The target was a head decoration protein, with this sequence: MTKDIPYNKPSFLHWEGHPTNSRAVLTAGEAFETGELLVFTDKGYEPYKGTELTADATKAPQGVVVAIALEDAAKGGKAACIVRVATVMKDKLTGVAADAFDTGKPLAGFDAHFSRQQIALVTSVEAQRAFK

The starting binder was a nanobody, numbered sequentially along its chain: QVQLVESGGGLVQAGGSLRLSCAASGRHTSRYNKGWFRQAPGKEREFVAVVYYVAGSTDYAHSVKGRFTISRDNAKNTVYLQMNSLKPEDTAVYYCAVDRGASSPESWQYWGQGTQVTVSS

Here is the predicted structure of the unmutated complex.
């Protein structure tokens, strides 16, 4: 008997396009957890620590330079991630200040990577207003 | 199961210093934001300081900025509050708290039991 895997909408995910476009299974270069911001490195995908990206972005598989984890993964493991065509509530991301992407803050400019992958970063308040 | 164990409170003269510690345990808490809050008798709990997991950025209540320093040791899953130039108005129960996201201060997920800090004049 095969059990269906239940679909759980993560707290950070306001909206996504079709999952075959918005999601990908990524290999963990270091362990990561649901809701963490990930960056492509020469070891795979790993939590972004607030420093400049060090990997060659032109080598990122399928153009996926940044991602947000949908599941936990151990180092070397695989997990589903949001990679494109989504609206993400940045104040619901694991370990991230709501204003961290603002000018002069540690993640300033990081959101441009998501923009190129058609991922909008909003606050939960902005996400509610975006449909009106 | 999440546990937060605070230590380092006590009685200190005005102008003195104290260092509070909070050891966090439990699944996923190593990736959570960690903060300090305080509650004086007859007053509402107020935000003191936070250190965010990503980038290690910090923020402080205006009343403590320049005197208090929050820091962390990720290997020990521990957050500290160095309190310098203490004033009698800093007297309160100090609480450690952890939260996954950037929730408003009143809505943080997990709280310690608190440690008393008393500043005598």
């Amino acid at each position: 008997m095969t059990k269906d895997i239940p679909y759980n909408k993560p707290s950070f995910l306001h909206w996504e396009g079709h999952p075959t476009n918005s999601r990908a299974v990524l290999t963990a270069g270091e362990a990561f957890e649901t809701g963490e911001l990930l960056v492509f490195t020469d070891k795979g995908y790993e939590p972004y620590k607030g420093t400049e990206l060090t990997a060659d972005a032109t080598k990122a598989p399928q153009g996926v330079v940044v991602a947000i984890a949908l599941e936990d993964a151990a180092k070397g493991g695989k997990a589903a991630c949001i990679v494109r065509v989504a609206t993400v509530m940045k104040d619901k991301l694991t370990g991230v200040a709501a204003d961290a992407f603002d000018t002069g803050k540690p993640l300033a400019g990081f959101d441009a990577h998501f923009s190129r992958q058609q991922i909008a970063l909003v606050t939960s308040v902005e996400a509610q207003r975006a449909f009106k | 199961q999440v546990q937060l164990v605070e230590s380092g409170g006590g009685l200190v003269q005005a102008g003195g210093s104290l260092r509070l510690s909070c050891a966090a345990s439990g699944r996923h808490t190593s990736r959570y934001n960690k903060g300090w809050f305080r509650q004086a008798p007859g007053k509402e709990r107020e935000f003191v300081a936070v250190v965010y997991y990503v980038a290690g950025s910090t923020d402080y209540a205006h009343s403590v900025k320049g005197r208090f320093t929050i820091s962390r040791d990720n290997a020990k899953n521990t957050v500290y509050l160095q309190m310098n130039s203490l004033k009698p108005e800093d007297t309160a129960v100090y609480y450690c708290a952890v939260d996954r996201g950037a929730s408003s201060p009143e809505s943080w997920q997990y709280w310690g039991q608190g440690t008393q800090v008393t500043v005598s004049s």

All structures and effects on binding described here were computed, not measured.

The first step put serine in place of the binder's Arg100, in CDR3, and predicted affinity decreased. Arginine had hydrogen-bonded to the target's Thr94 and the backbone of Thr34, packed against Thr94, and paired backbones with Gly95. The variant could not be placed reliably, perhaps because serine is too short to bridge the two threonines. The starting design remained the running best.

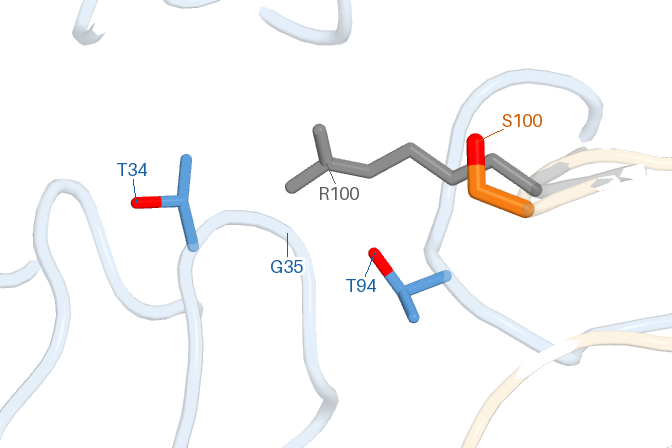
Serine in place of binder Arg100, with the old side chain gray, the new one orange, and target Thr34, Gly35 and Thr94 blue. Throughout, dashed lines are the polar contacts of just the one model drawn; the text counts only contacts that most of the models share.

Aspartate in place of Asn33, in CDR1, was predicted to be strongly destabilizing for binding and was dropped. Asparagine had rested against the target's Gly95, whereas the variant's position was uncertain. The two side chains are similar in shape, so the likely cost was a negative charge at a partly buried contact.

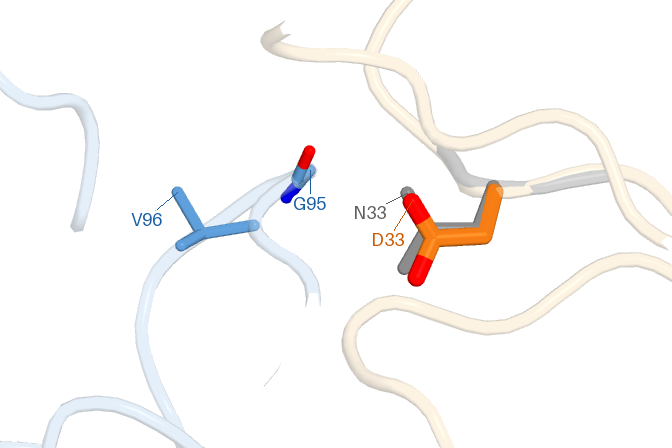
Aspartate in place of Asn33 near target Gly95 and Val96, with the variant laid onto the earlier pose.

The variant with methionine in place of Ser57, in CDR2, was predicted to bind more strongly and became the running best. Serine had only grazed the target's Pro106, but methionine packed against it and the target's Ala97 and Ala100. A long, flexible, nonpolar side chain plausibly suited this hydrophobic patch. The binder's Tyr52 also gained contact with target Val96, while its Ala102 lost contact with Ala97.

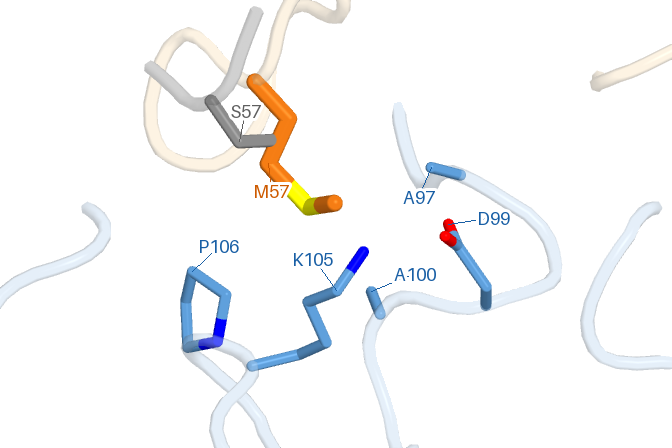
Methionine in place of Ser57, beside target Ala97, Ala100 and Pro106.

With histidine in place of Arg31 and serine in place of Tyr53, affinity was expected to fall, and neither was kept. Histidine still touched the target's Glu33 and Glu36, but one hydrogen bond to Glu36 replaced two salt bridges. In CDR2, serine lost the tyrosine's packing and backbone hydrogen bond with target Gly95. Either loss could have been responsible.

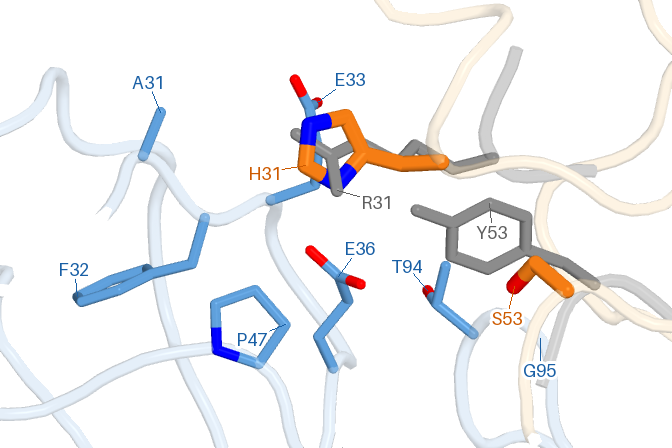
Histidine in place of Arg31 and serine in place of Tyr53, near target Glu33, Glu36 and Gly95.

The next step combined asparagine in place of Tyr52 with glutamine in place of Gly101; predicted affinity dropped sharply, and the pair was discarded. Tyrosine had covered the target's Val96 and Ala97, while glycine had lain loosely beside Asp91, Lys92 and Leu93. No dependable pose emerged, so lost aromatic packing and crowding by glutamine both remained possible causes.

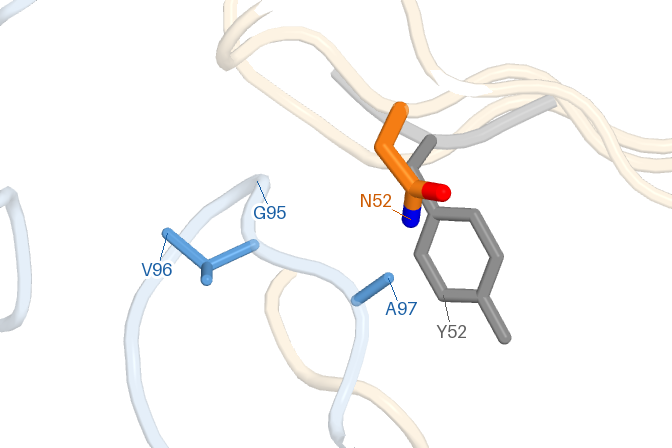
Asparagine in place of Tyr52, near target Gly95, Val96 and Ala97.

Threonine in place of Gly101, together with tyrosine in place of Glu106, was computed to stabilize binding, and both entered the running best. Threonine packed against the target's Lys92, which glycine had hardly reached. Nearby, the binder's Ser103 gained packing on Lys92 and a backbone hydrogen bond with Asp91, and Ala102 regained target Ala97. Binder position 106 had no consistent contact before or after. Threonine may have steadied CDR3, but its contribution was not tested alone.

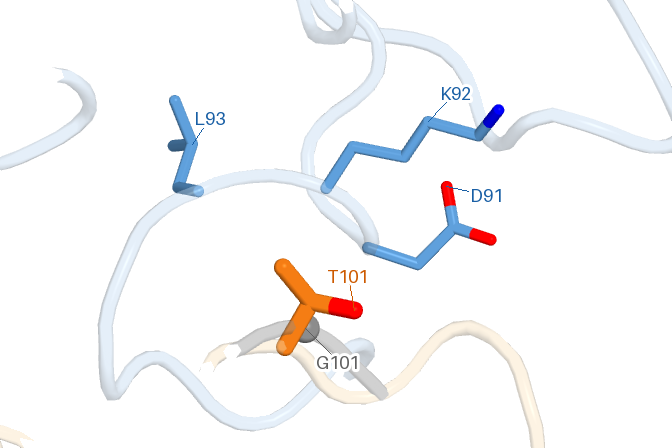
Threonine in place of Gly101, beside target Asp91, Lys92 and Leu93.

The variant with phenylalanine in place of Tyr53 was predicted to bind about as strongly, so tyrosine stayed. Packing and backbone pairing with the target's Gly95 survived, although the binder's Tyr52 lost contact with Val96. The hydroxyl therefore seemed dispensable.

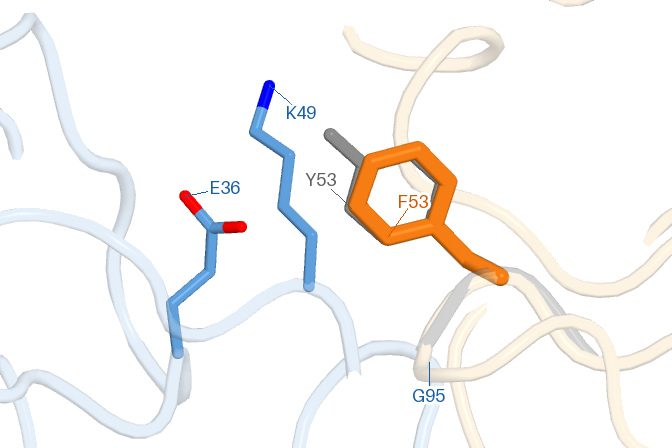
Phenylalanine in place of Tyr53, with target Glu36, Lys49 and Gly95.

When the binder carried glycine in place of Asp99 and threonine in place of Ser107, its predicted affinity rose, making this the running best. Neither CDR3 position held a steady contact before or after. The binder's Ser103 added a hydrogen bond to the backbone of target Asp91 and gave up packing on Lys92. The contacts did not readily explain the gain, which may have come through loop shape.

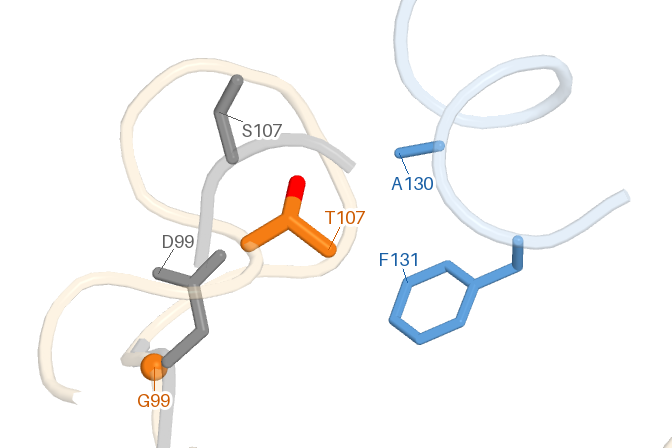
Threonine in place of Ser107 and glycine in place of Asp99, with target Ala130 and Phe131 and the old binder laid onto the new pose.

Isoleucine in place of Ser103 and aspartate in place of Ser104 lowered predicted affinity and were not retained. Ser103 had made two hydrogen bonds to the backbone of target Asp91 and packed on Asp91 and Ala127. Isoleucine touched Asp91 and Lys92 but made neither bond. Aspartate lost Ser104's faint contact with target Lys92 and Glu126. The added bulk apparently did not compensate for the missing bonds.

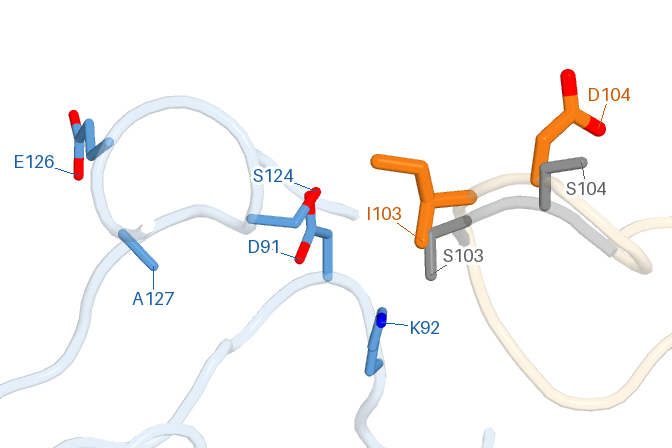
Isoleucine in place of Ser103 and aspartate in place of Ser104, near target Asp91, Lys92, Glu126 and Ala127.

Glycine in place of Thr107 was modelled as destabilizing for binding, so threonine stayed. Neither residue consistently touched the target. The binder's Ser103 gained a hydrogen bond to target Asp91, but Arg100 lost its bond to the Thr34 backbone. Glycine's flexibility may have loosened CDR3, weakening a contact several residues away.

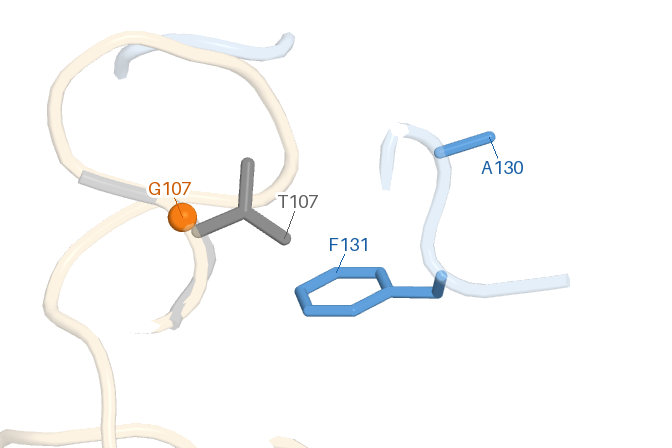
Glycine in place of Thr107, with target Ala130 and Phe131.

Phenylalanine in place of Tyr53, tried on the newer running best, was again predicted to bind about as strongly and was not adopted. Both contacts with target Gly95 persisted, supporting the inference that the ring mattered more than its hydroxyl.

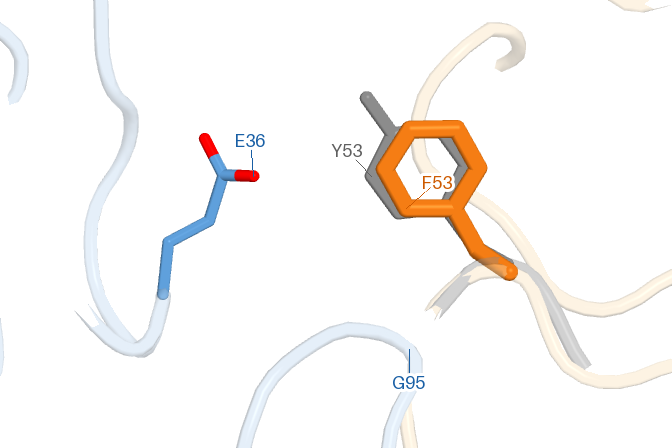
Phenylalanine in place of Tyr53, near target Glu36 and Gly95.

With tryptophan in place of Arg100, affinity was expected to fall, and arginine was retained. By now arginine also packed on the target's Tyr7 and formed a salt bridge with Glu33. Tryptophan kept the Gly95 backbone pairing and packed on Tyr7 and Lys9, but lost the salt bridge and the bonds to Thr34 and Thr94. New packing by the binder's His28 on Tyr7 and Thr101 on Pro10 apparently could not replace that polar network.

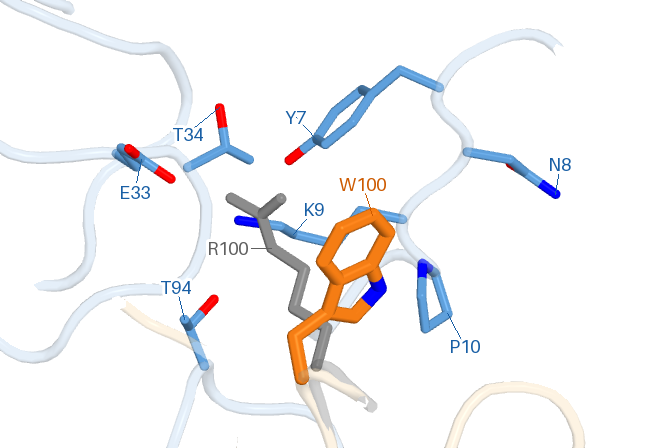
Tryptophan in place of Arg100, among target Tyr7, Lys9, Glu33, Thr34 and Thr94.

Lysine in place of His28 and phenylalanine in place of Gln109 decreased predicted affinity and were set aside. Histidine had packed against and hydrogen-bonded to the target's Glu33, which lysine scarcely touched despite its complementary charge. Phenylalanine lost glutamine's packing and two hydrogen bonds with target Ile5, and the binder's Tyr53 stopped packing on Gly95. Either substitution might have caused the decline.

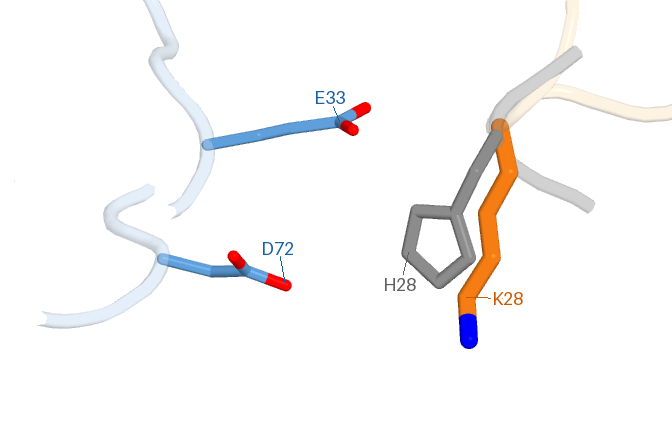
Lysine in place of His28, near target Glu33 and Asp72.

Leucine in place of Ser103, paired with asparagine in place of Ser104, was computed to be highly destabilizing for binding and was rejected. Leucine kept the backbone pairing with target Asp91 and touched Lys92, but lost the second hydrogen bond and the packing on Asp91 and Ala127. Asparagine made no lasting contact. As with the isoleucine and aspartate pair, this turn seemed to prefer small serines.

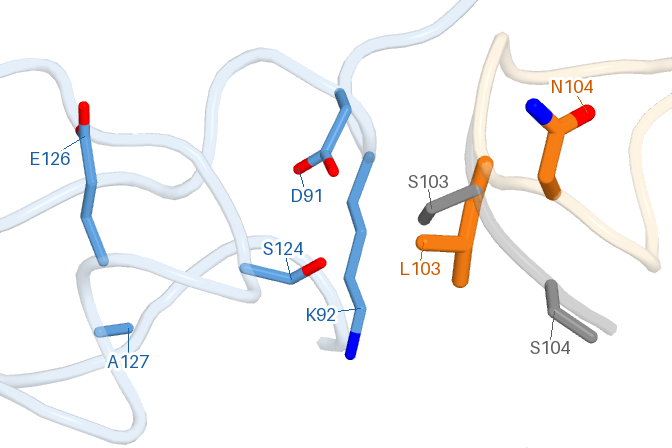
Leucine in place of Ser103 and asparagine in place of Ser104, near target Asp91, Lys92, Glu126 and Ala127.

The variant with tyrosine in place of Arg100 and isoleucine in place of Pro105 was predicted to bind much less strongly and was abandoned. Tyrosine kept contact with target Thr94 and Gly95 but lacked arginine's salt bridge and side-chain hydrogen bonds. Isoleucine lost proline's packing on target Ile5. The binder shifted, its Tyr52 meeting Gly95 and its Ala102 leaving Asp91 and Ala97. Losing proline's rigidity may have compounded the loss of arginine.

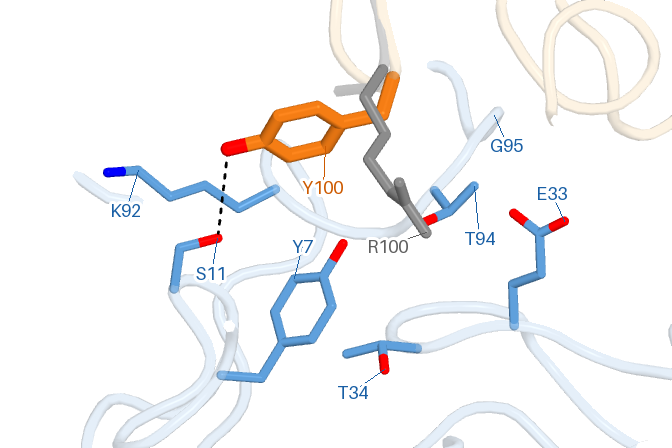
Tyrosine in place of Arg100, among target Tyr7, Glu33, Thr34, Thr94 and Gly95.

Given histidine in place of Tyr32 and lysine in place of Tyr106, the binder was expected to lose affinity, and the running best stood. Tyr32 had only brushed target Tyr7, whereas histidine packed against and hydrogen-bonded to Glu33. Tyr106, however, had by now settled against the target's Ile5, Tyr7 and Pro10 and bonded to the Asn8 backbone; lysine did none of this. The pose moved, and the binder's Arg31 lost its salt bridge to Glu33. New packing elsewhere seemingly could not offset these losses.

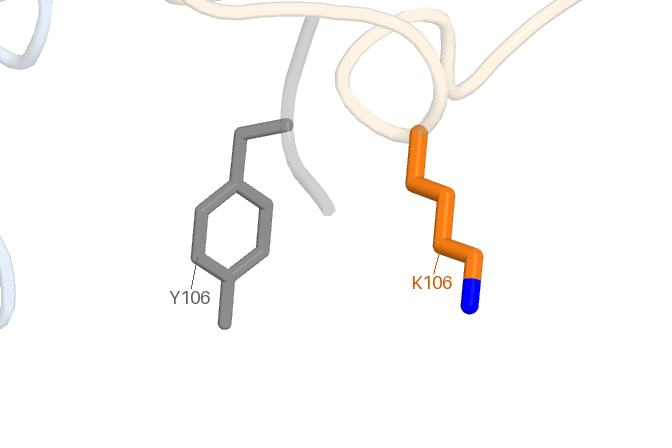
Lysine in place of Tyr106, with the old binder laid onto the new pose and no target residue close enough to draw.

Isoleucine in place of Ala102 greatly decreased predicted affinity and was not kept. Alanine had nestled against the target's Asp91, Ala97 and Ala98 and paired backbones with Asp91. Isoleucine held no steady contact, and the binder's Ser103 lost its own backbone pairing with Asp91. The site was probably too tight for a branched side chain.

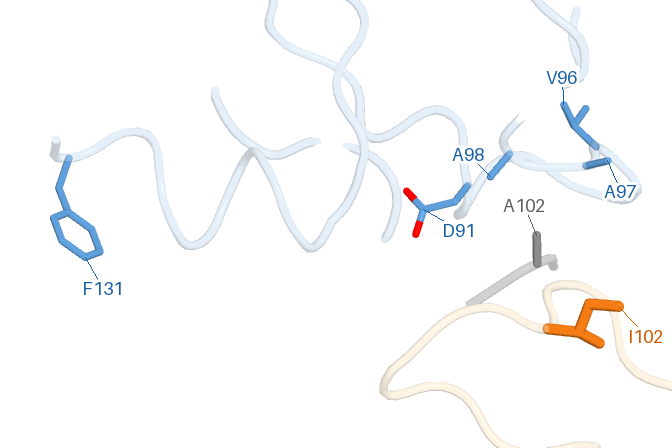
Isoleucine in place of Ala102, beside target Asp91, Ala97 and Ala98.

The best design overall carried Met57, Gly99, Thr101, Tyr106 and Thr107. Its interface was confidently modelled, and it was predicted to bind far better than the starting nanobody.

Its sequence was: QVQLVESGGGLVQAGGSLRLSCAASGRHTSRYNKGWFRQAPGKEREFVAVVYYVAGMTDYAHSVKGRFTISRDNAKNTVYLQMNSLKPEDTAVYYCAVGRTASSPYTWQYWGQGTQVTVSS

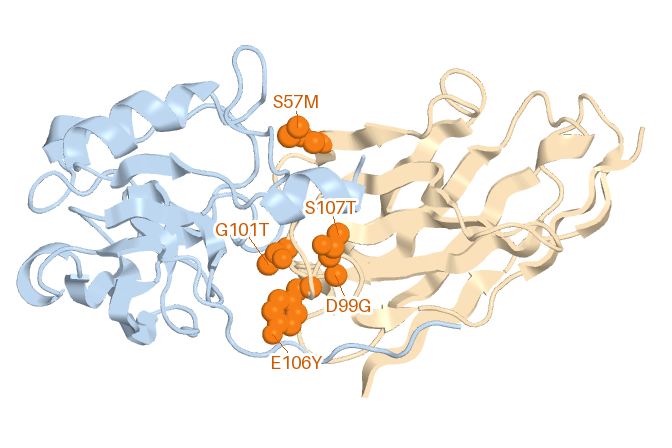
The final complex, with the target pale blue, the binder pale orange and the substituted side chains as orange spheres.

The predictions favored a binder that gripped the target from Asp91 to Ala98, through backbone hydrogen bonds from binder positions 53, 54, 100, 102 and 103. Arginine was preferred at binder position 100, where it linked target Glu33, Thr34 and Thr94. Neutral asparagine suited binder position 33, small alanine 102, and nonpolar methionine 57, while either tyrosine or phenylalanine served at 53.

Evidence from paired substitutions was less direct. It favored the binder's His28 and Arg31 facing the target's glutamates, Tyr52 over Val96 and Ala97, Thr101 against Lys92, serines at 103 and 104, and Pro105, Tyr106 and Gln109 along the target's N-terminal segment. The predictions argued against a negative charge at binder position 33, bulk at 102 to 104, glycine at 107, and trading salt bridges or hydrogen bonds for larger hydrophobic side chains.